# Editing a minibinder against a bacterial dTTP/UTP pyrophosphatase

Target pyrophosphatase: MVLASRSPRRAELLSSAGIEFQIRVADVDEAVIPGEAPLEYVTRLAREKAAAVPASPDEIILGADTTVVVDGQILGKPEDAADASRMLRALSGREHQVITGVCVRRGDDVQAGAVTTTVWFRTMSEAEIAGYVASGEPMDKAGAYGIQGLAAQFIPRIDGSYANVVGLPVHLVCDLLEGL

Starting minibinder, 68 residues: MKRKFILILRQRTFSGKIFSFEFFDAVDWELKVENGRESFVVIYENGRRIIVYPEKGEEFIEVKVEER

Folding the sequences together gives this model.
Amino acid sequence: MVLASRSPRRAELLSSAGIEFQIRVADVDEAVIPGEAPLEYVTRLAREKAAAVPASPDEIILGADTTVVVDGQILGKPEDAADASRMLRALSGREHQVITGVCVRRGDDVQAGAVTTTVWFRTMSEAEIAGYVASGEPMDKAGAYGIQGLAAQFIPRIDGSYANVVGLPVHLVCDLLEGL
Amino acid sequence: MKRKFILILRQRTFSGKIFSFEFFDAVDWELKVENGRESFVVIYENGRRIIVYPEKGEEFIEVKVEER
């Protein structure tokens, strides 16, 4: 199997599930299409990532994309520290959704799906936000946070899949692989 | 004309596992240090970039360039 993702977190989740794989990454334009719903966005990118990497017809390719949604707005990766702080203020003291699209393909056989998880943040002080942004942990993550690290102190509750919030709903990956 | 290559980044994750990431059709790469924080930048012909930030306990092990 080929994981078509640069995410070390997705690699860790697959490895921990006992799945053997190689990792190939290709350039994909991750811009949101105007009017695109968050579910459509992550599903489209999962498909595009799986399609973009070089592969033989016999190889199973896994693409995935994760986004954070609050008040109907997609929060991508922050552009800089100020943008990370803005995102964390938007998430502070309330719930948001994490949505991951998944695509598995072998040649022309394609299976895709998505998983949504609700995440609650406690209220964060400006000092807590500044300290977290200064750690650098936000910079390569949708919504400017990762649940596996320092942001765990801000998250009292989730409703859904922890693996989805990390970046790969492995249960959906397994279900989609059965449909190939 | 910039030459396209396969960039191989070996990275240790927080668990101590080492993964090899193969970036296809890269034309350049850069290791940056800003405010004591490392990042690895993969550069493509169209000017788009993939930026890799190591998390706490992670490190870049090796960078290799291979022809297609």

The binder's second strand paired with the target strand spanning Ile23 to Val25, beside a target helix bearing Pro8, Arg9 and Glu12. Its third and fourth strands faced target loops containing Arg6, Asp27, Asp29 and Asp140. All structures and binding effects described here were predicted by computation, and none was measured. Each candidate was compared with the parent, the best design up to that point.

## Phe14 to Pro, Phe21 to Met

Proline in place of Phe14, with methionine in place of Phe21, gave a large predicted loss. Loop residue Phe14 had rested against target Glu12, and second-strand Phe21 against target Arg6, Pro8 and Ile23. No reliable binding arrangement emerged, and either edit could have been responsible.

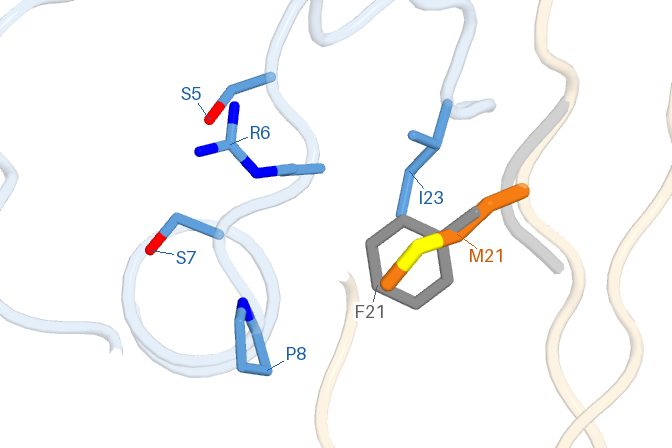
Methionine (orange) in place of Phe21 (gray), with target Arg6, Pro8 and Ile23 (blue). Only one of the repeated predictions is pictured each time, with dashes for its possible hydrogen bonds; a bond that most other predictions lack is treated as absent in the text.

## Phe24 to Glu

With glutamate in place of Phe24, predicted affinity was much lower. The second-strand ring had covered target Arg24 and Pro54, and the candidate could not be placed with confidence. Nonpolar contact probably mattered more here than a charge complementary to the arginine.

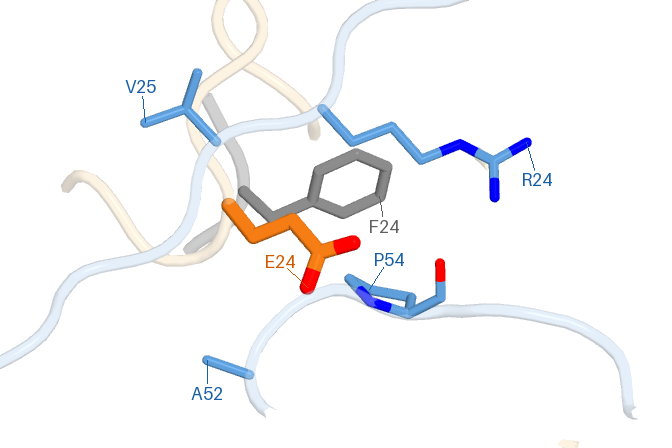
Glutamate in place of Phe24, overlaid on the parent's pose beside target Arg24 and Pro54.

## Ile50 to Asp

Aspartate in place of Ile50 produced a large predicted gain. This fourth-strand position kept its contact with target Arg6 and added a salt bridge to it, which apparently outweighed the nearby negative charge of target Glu30. The candidate became the parent.

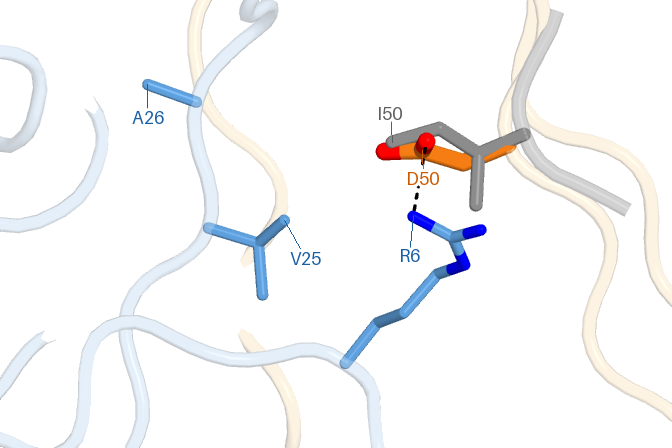
Aspartate in place of Ile50, with target Arg6, Val25 and Ala26.

## Phe24 to Trp

Tryptophan in place of Phe24 was predicted to be harmless but was not kept. The larger ring still met target Arg24 and Pro54, and the backbone still bonded to target Val25. New contacts, including a salt bridge from binder Glu22 to target Arg24, brought no evident benefit.

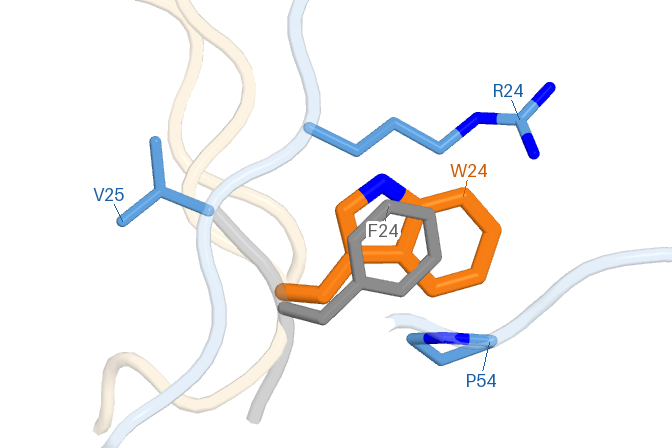
Tryptophan in place of Phe24, beside target Arg24, Val25 and Pro54.

## Glu55 to Val

A large predicted loss followed from valine in place of Glu55. The loop glutamate had formed salt bridges with target Arg9 and Lys141, whereas valine made no lasting contact and the binder shifted. Those bridges probably anchored the loop despite acidic target neighbours.

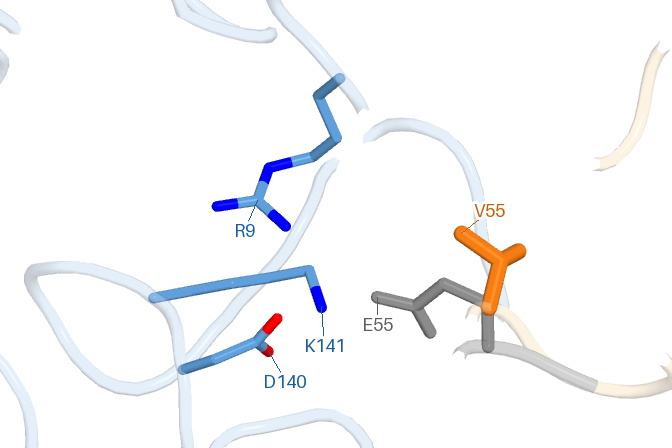
Valine in place of Glu55, with target Arg9, Asp140 and Lys141.

## Phe21 to Lys, Glu22 to Trp

Lysine in place of Phe21, with tryptophan in place of Glu22, was predicted to be very harmful. Phe21 had lain against target Arg6, Ser7, Pro8 and Ile23, while the Glu22 backbone paired with target Ile23 and Val25. No dependable complex resulted, possibly because a charge replaced the ring, although the edits were not separated.

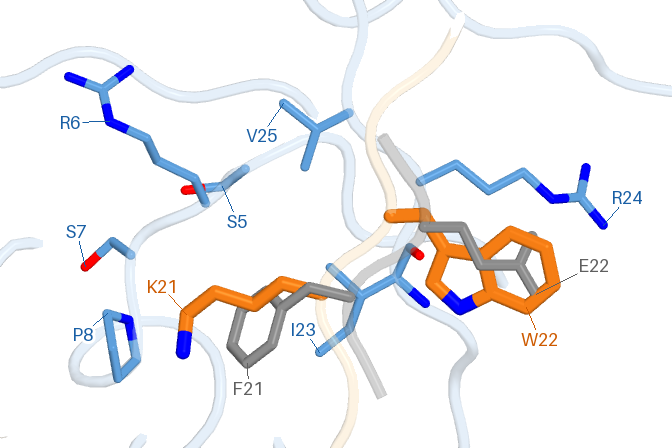
Lysine and tryptophan in place of Phe21 and Glu22, overlaid on the parent's pose near target Pro8, Ile23 and Arg24.

## Thr13 to Lys, Phe23 to Ile

Predicted affinity was far lower with lysine in place of Thr13 and isoleucine in place of Phe23. First-strand Thr13 had hydrogen-bonded to target Glu12, and second-strand Phe23 had touched target Arg6 and Val25. The candidate's placement was uncertain, and losing either interaction could have mattered.

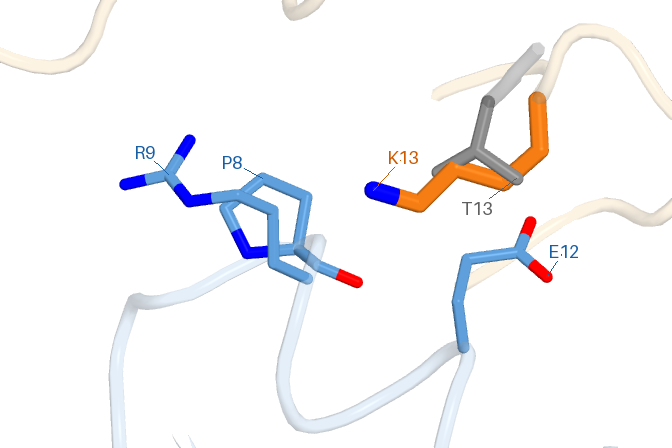
Lysine in place of Thr13, overlaid on the parent's pose near target Pro8, Arg9 and Glu12.

## Ile6 to Leu

Leucine in place of Ile6 left predicted affinity essentially unchanged. Neither side chain at this first-strand position steadily engaged the target, and the parent was retained.

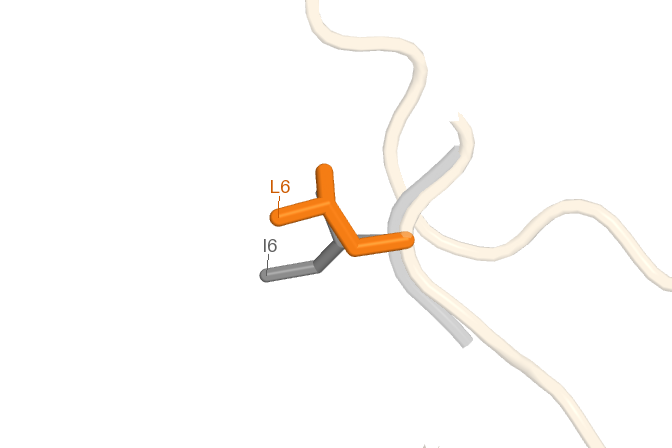
Leucine in place of Ile6, with no target residue close enough to show.

## Asn46 to Arg, Arg48 to His

Arginine in place of Asn46, with histidine in place of Arg48, was predicted to be neutral and was not adopted. Loop residue Arg46 gained a salt bridge to target Asp27. Fourth-strand His48 lost the bridges to target Asp27 and Asp29 but touched both and hydrogen-bonded to the former, so the changes may have cancelled.

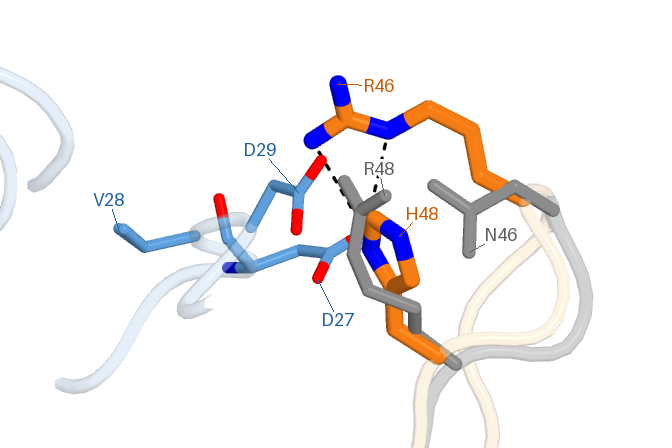
Arginine and histidine in place of Asn46 and Arg48, with target Asp27 and Asp29.

## Asp50 to Glu, Arg68 to Phe

Glutamate in place of Asp50, with phenylalanine in place of Arg68, brought a large predicted loss. Glu50 kept the salt bridge to target Arg6, and the binder's last residue had no stable target contact in either form. The contacts did not explain the result.

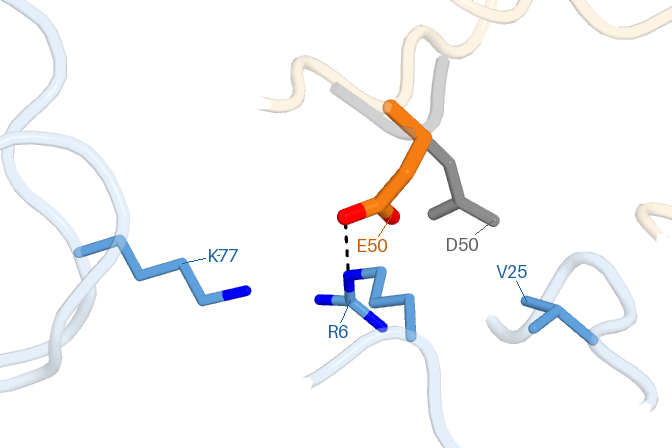
Glutamate in place of Asp50, with target Arg6, Val25 and Lys77.

## Tyr44 to Leu, Tyr53 to Lys

With leucine in place of Tyr44 and lysine in place of Tyr53, predicted affinity was much lower. Third-strand Leu44 still met target Asp27, but fourth-strand Lys53 only grazed target Asp140, where tyrosine had rested. Binder Arg37 also lost hold of target Gly136, and binder Arg48 lost its bridge to target Asp29, suggesting a wider loosening.

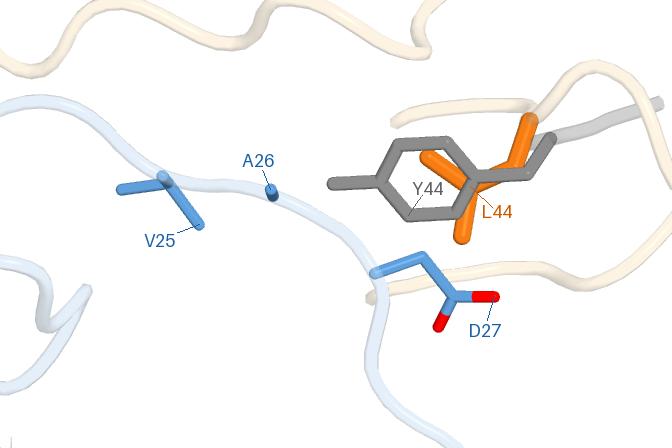
Leucine in place of Tyr44, beside target Val25, Ala26 and Asp27.

## Arg48 to Lys, Asp50 to Ile

Lysine in place of Arg48, with isoleucine in place of Asp50, was predicted to be very harmful. Lys48 bridged to target Asp29 but no longer to Asp27, and Ile50 gave up the charge pairing with target Arg6. Reversing the earlier gain at position 50 probably explained much of the loss.

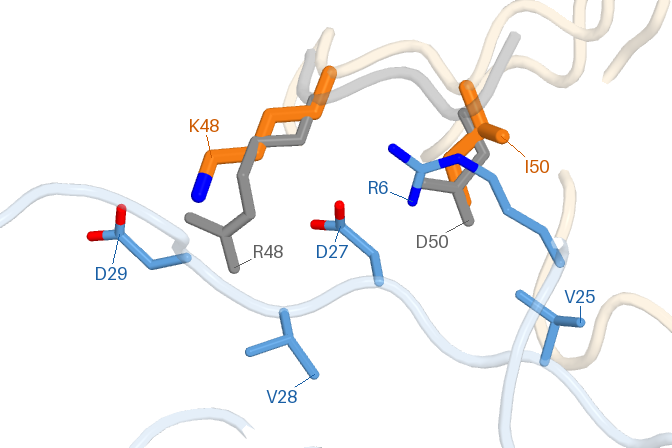
Lysine and isoleucine in place of Arg48 and Asp50, with target Arg6, Asp27 and Asp29.

## Arg48 to Lys, Tyr53 to Leu

Combining lysine in place of Arg48 with leucine in place of Tyr53 gave a predicted loss. Lys48 bridged to target Asp27 and bonded to the target Val28 backbone, while Leu53 touched target Met139 and Asp140. The missing bridge to target Asp29 was a plausible but unisolated cause.

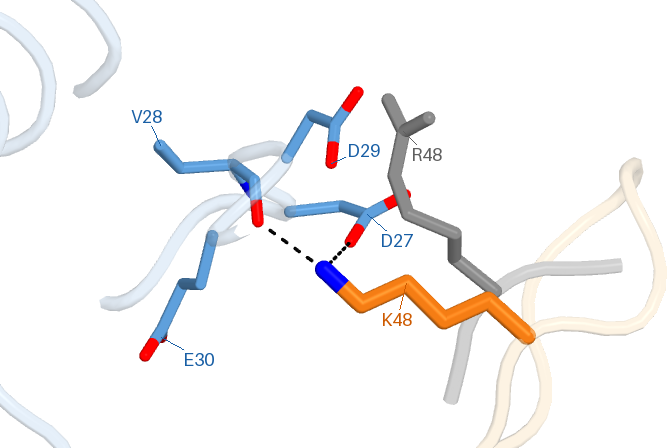
Lysine in place of Arg48, with target Asp27, Val28 and Asp29.

## Arg3 to Lys, Tyr53 to Ile

Lysine in place of Arg3, with isoleucine in place of Tyr53, was predicted to be harmless. Loop position 3 stayed outside the interface, and Ile53 preserved contact with target Asp140, suggesting that a ring was dispensable there. The parent remained unchanged.

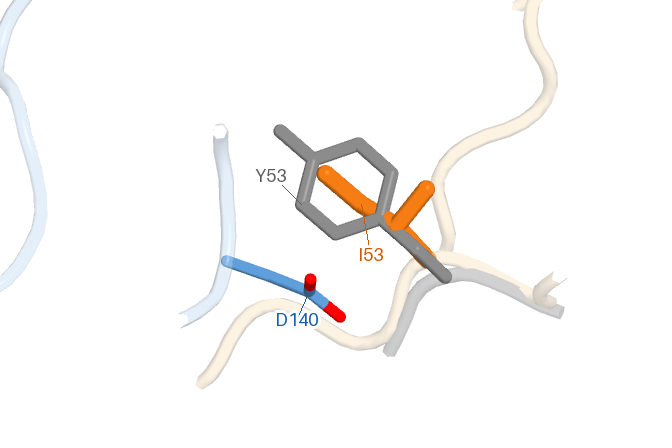
Isoleucine in place of Tyr53, beside target Asp140.

## Phe19 to Asp, Tyr44 to Met

Aspartate in place of Phe19 and methionine in place of Tyr44 together caused a large predicted loss. Second-strand Phe19 had nestled among target Ala11, Glu12, Ser15, Phe21 and Ile23, and Tyr44 had met target Asp27. No convincing complex emerged, perhaps because a carboxylate suited the largely nonpolar patch poorly, though methionine may have contributed.

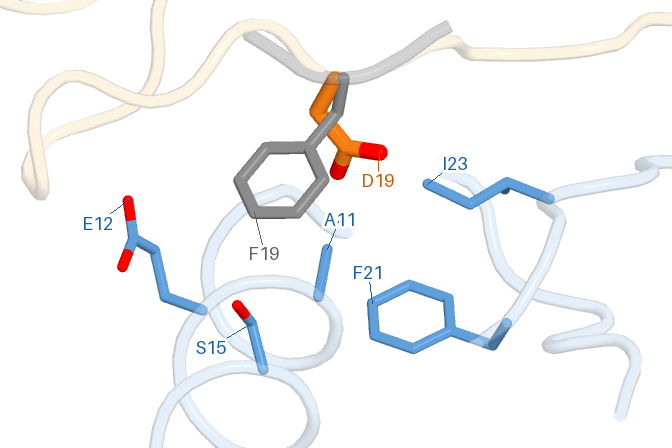
Aspartate in place of Phe19, overlaid on the parent's pose near target Ala11, Phe21 and Ile23.

## Phe40 to Leu, Asn46 to Ser

Predicted affinity was higher with leucine in place of Phe40 and serine in place of Asn46. Third-strand position 40 remained outside the interface, and Ser46 kept the hydrogen bond to target Asp27. Binder Tyr44 and Arg48 newly reached target Ala26 and Val28, respectively, suggesting a closer fit. Both edits were carried forward.

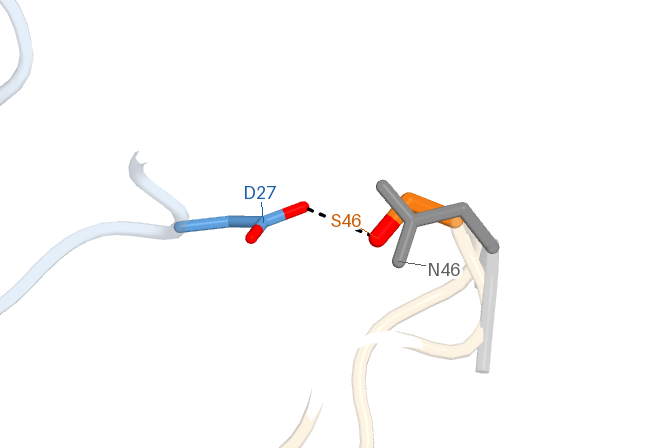
Serine in place of Asn46, beside target Asp27.

## Gln11 to Leu, Pro54 to Ala

Leucine in place of Gln11, with alanine in place of binder Pro54, was predicted to be helpful, and both entered the parent. First-strand Leu11 kept the contact with target Pro8, which binder Val52 now also reached. Fourth-strand position 54 made no steady target contact before or after. Better nonpolar coverage of Pro8 may have contributed, but neither edit was tested alone.

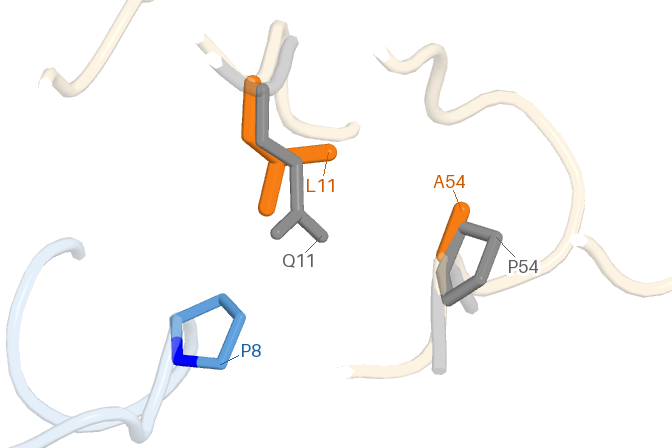
Leucine and alanine in place of Gln11 and Pro54, with target Pro8.

## Asn35 to Tyr, Ile51 to Glu

Tyrosine in place of Asn35 and glutamate in place of Ile51 left predicted affinity about the same and were not kept. Loop residue Tyr35 newly reached target Met139. The backbone of fourth-strand Glu51 hydrogen-bonded to target Arg6, which isoleucine had only brushed. Again, added contacts brought no evident advantage.

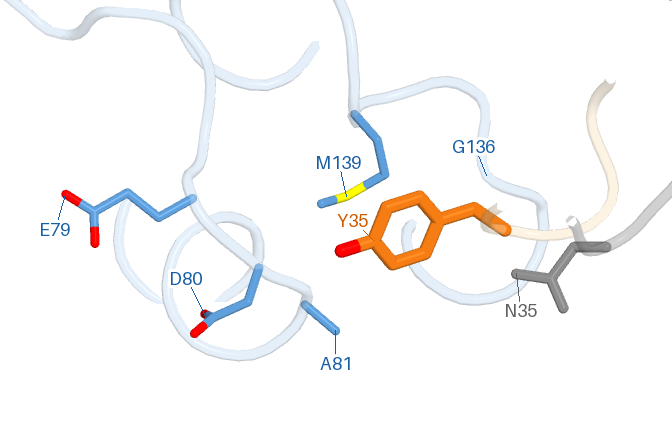
Tyrosine in place of Asn35 near target Gly136 and Met139, with the parent overlaid on the new pose.

## The final design and what the predictions favored

The best design carried Leu11, Leu40, Ser46, Asp50 and Ala54. Its interface was confidently modelled, and its predicted affinity was far higher than that of the starting design.

Final sequence: MKRKFILILRLRTFSGKIFSFEFFDAVDWELKVENGRESLVVIYESGRRDIVYAEKGEEFIEVKVEER

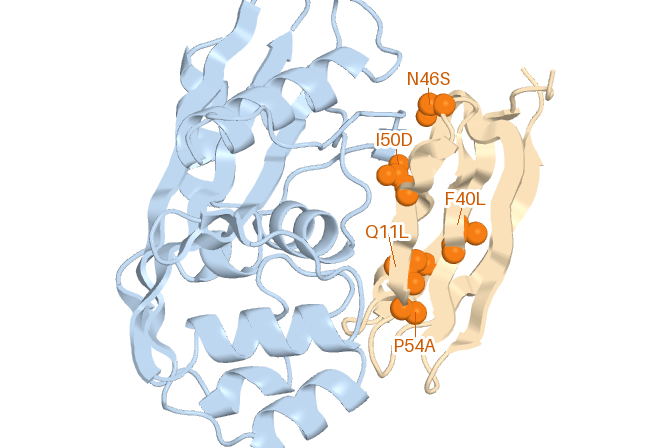
The final complex, with the target pale blue, the binder pale orange and the changed side chains as orange spheres.

The predictions favored a second strand paired with target Ile23 and Val25 and bearing aromatic side chains at binder positions 19, 21, 23 and 24. Only position 24 was tested alone, and it accepted tryptophan but not glutamate. Around this strand they favored complementary charges: Asp50 against target Arg6, Glu55 against target Arg9 and Lys141, and, less certainly, Arg48 against target Asp27 and Asp29.

Paired edits supported leucine at binder position 11 beside target Pro8, a small hydrogen-bonding residue at 46, and tyrosine or isoleucine at 53. The changes to avoid, on these predictions, were charged replacements for the second-strand rings and nonpolar replacements for Asp50 or Glu55.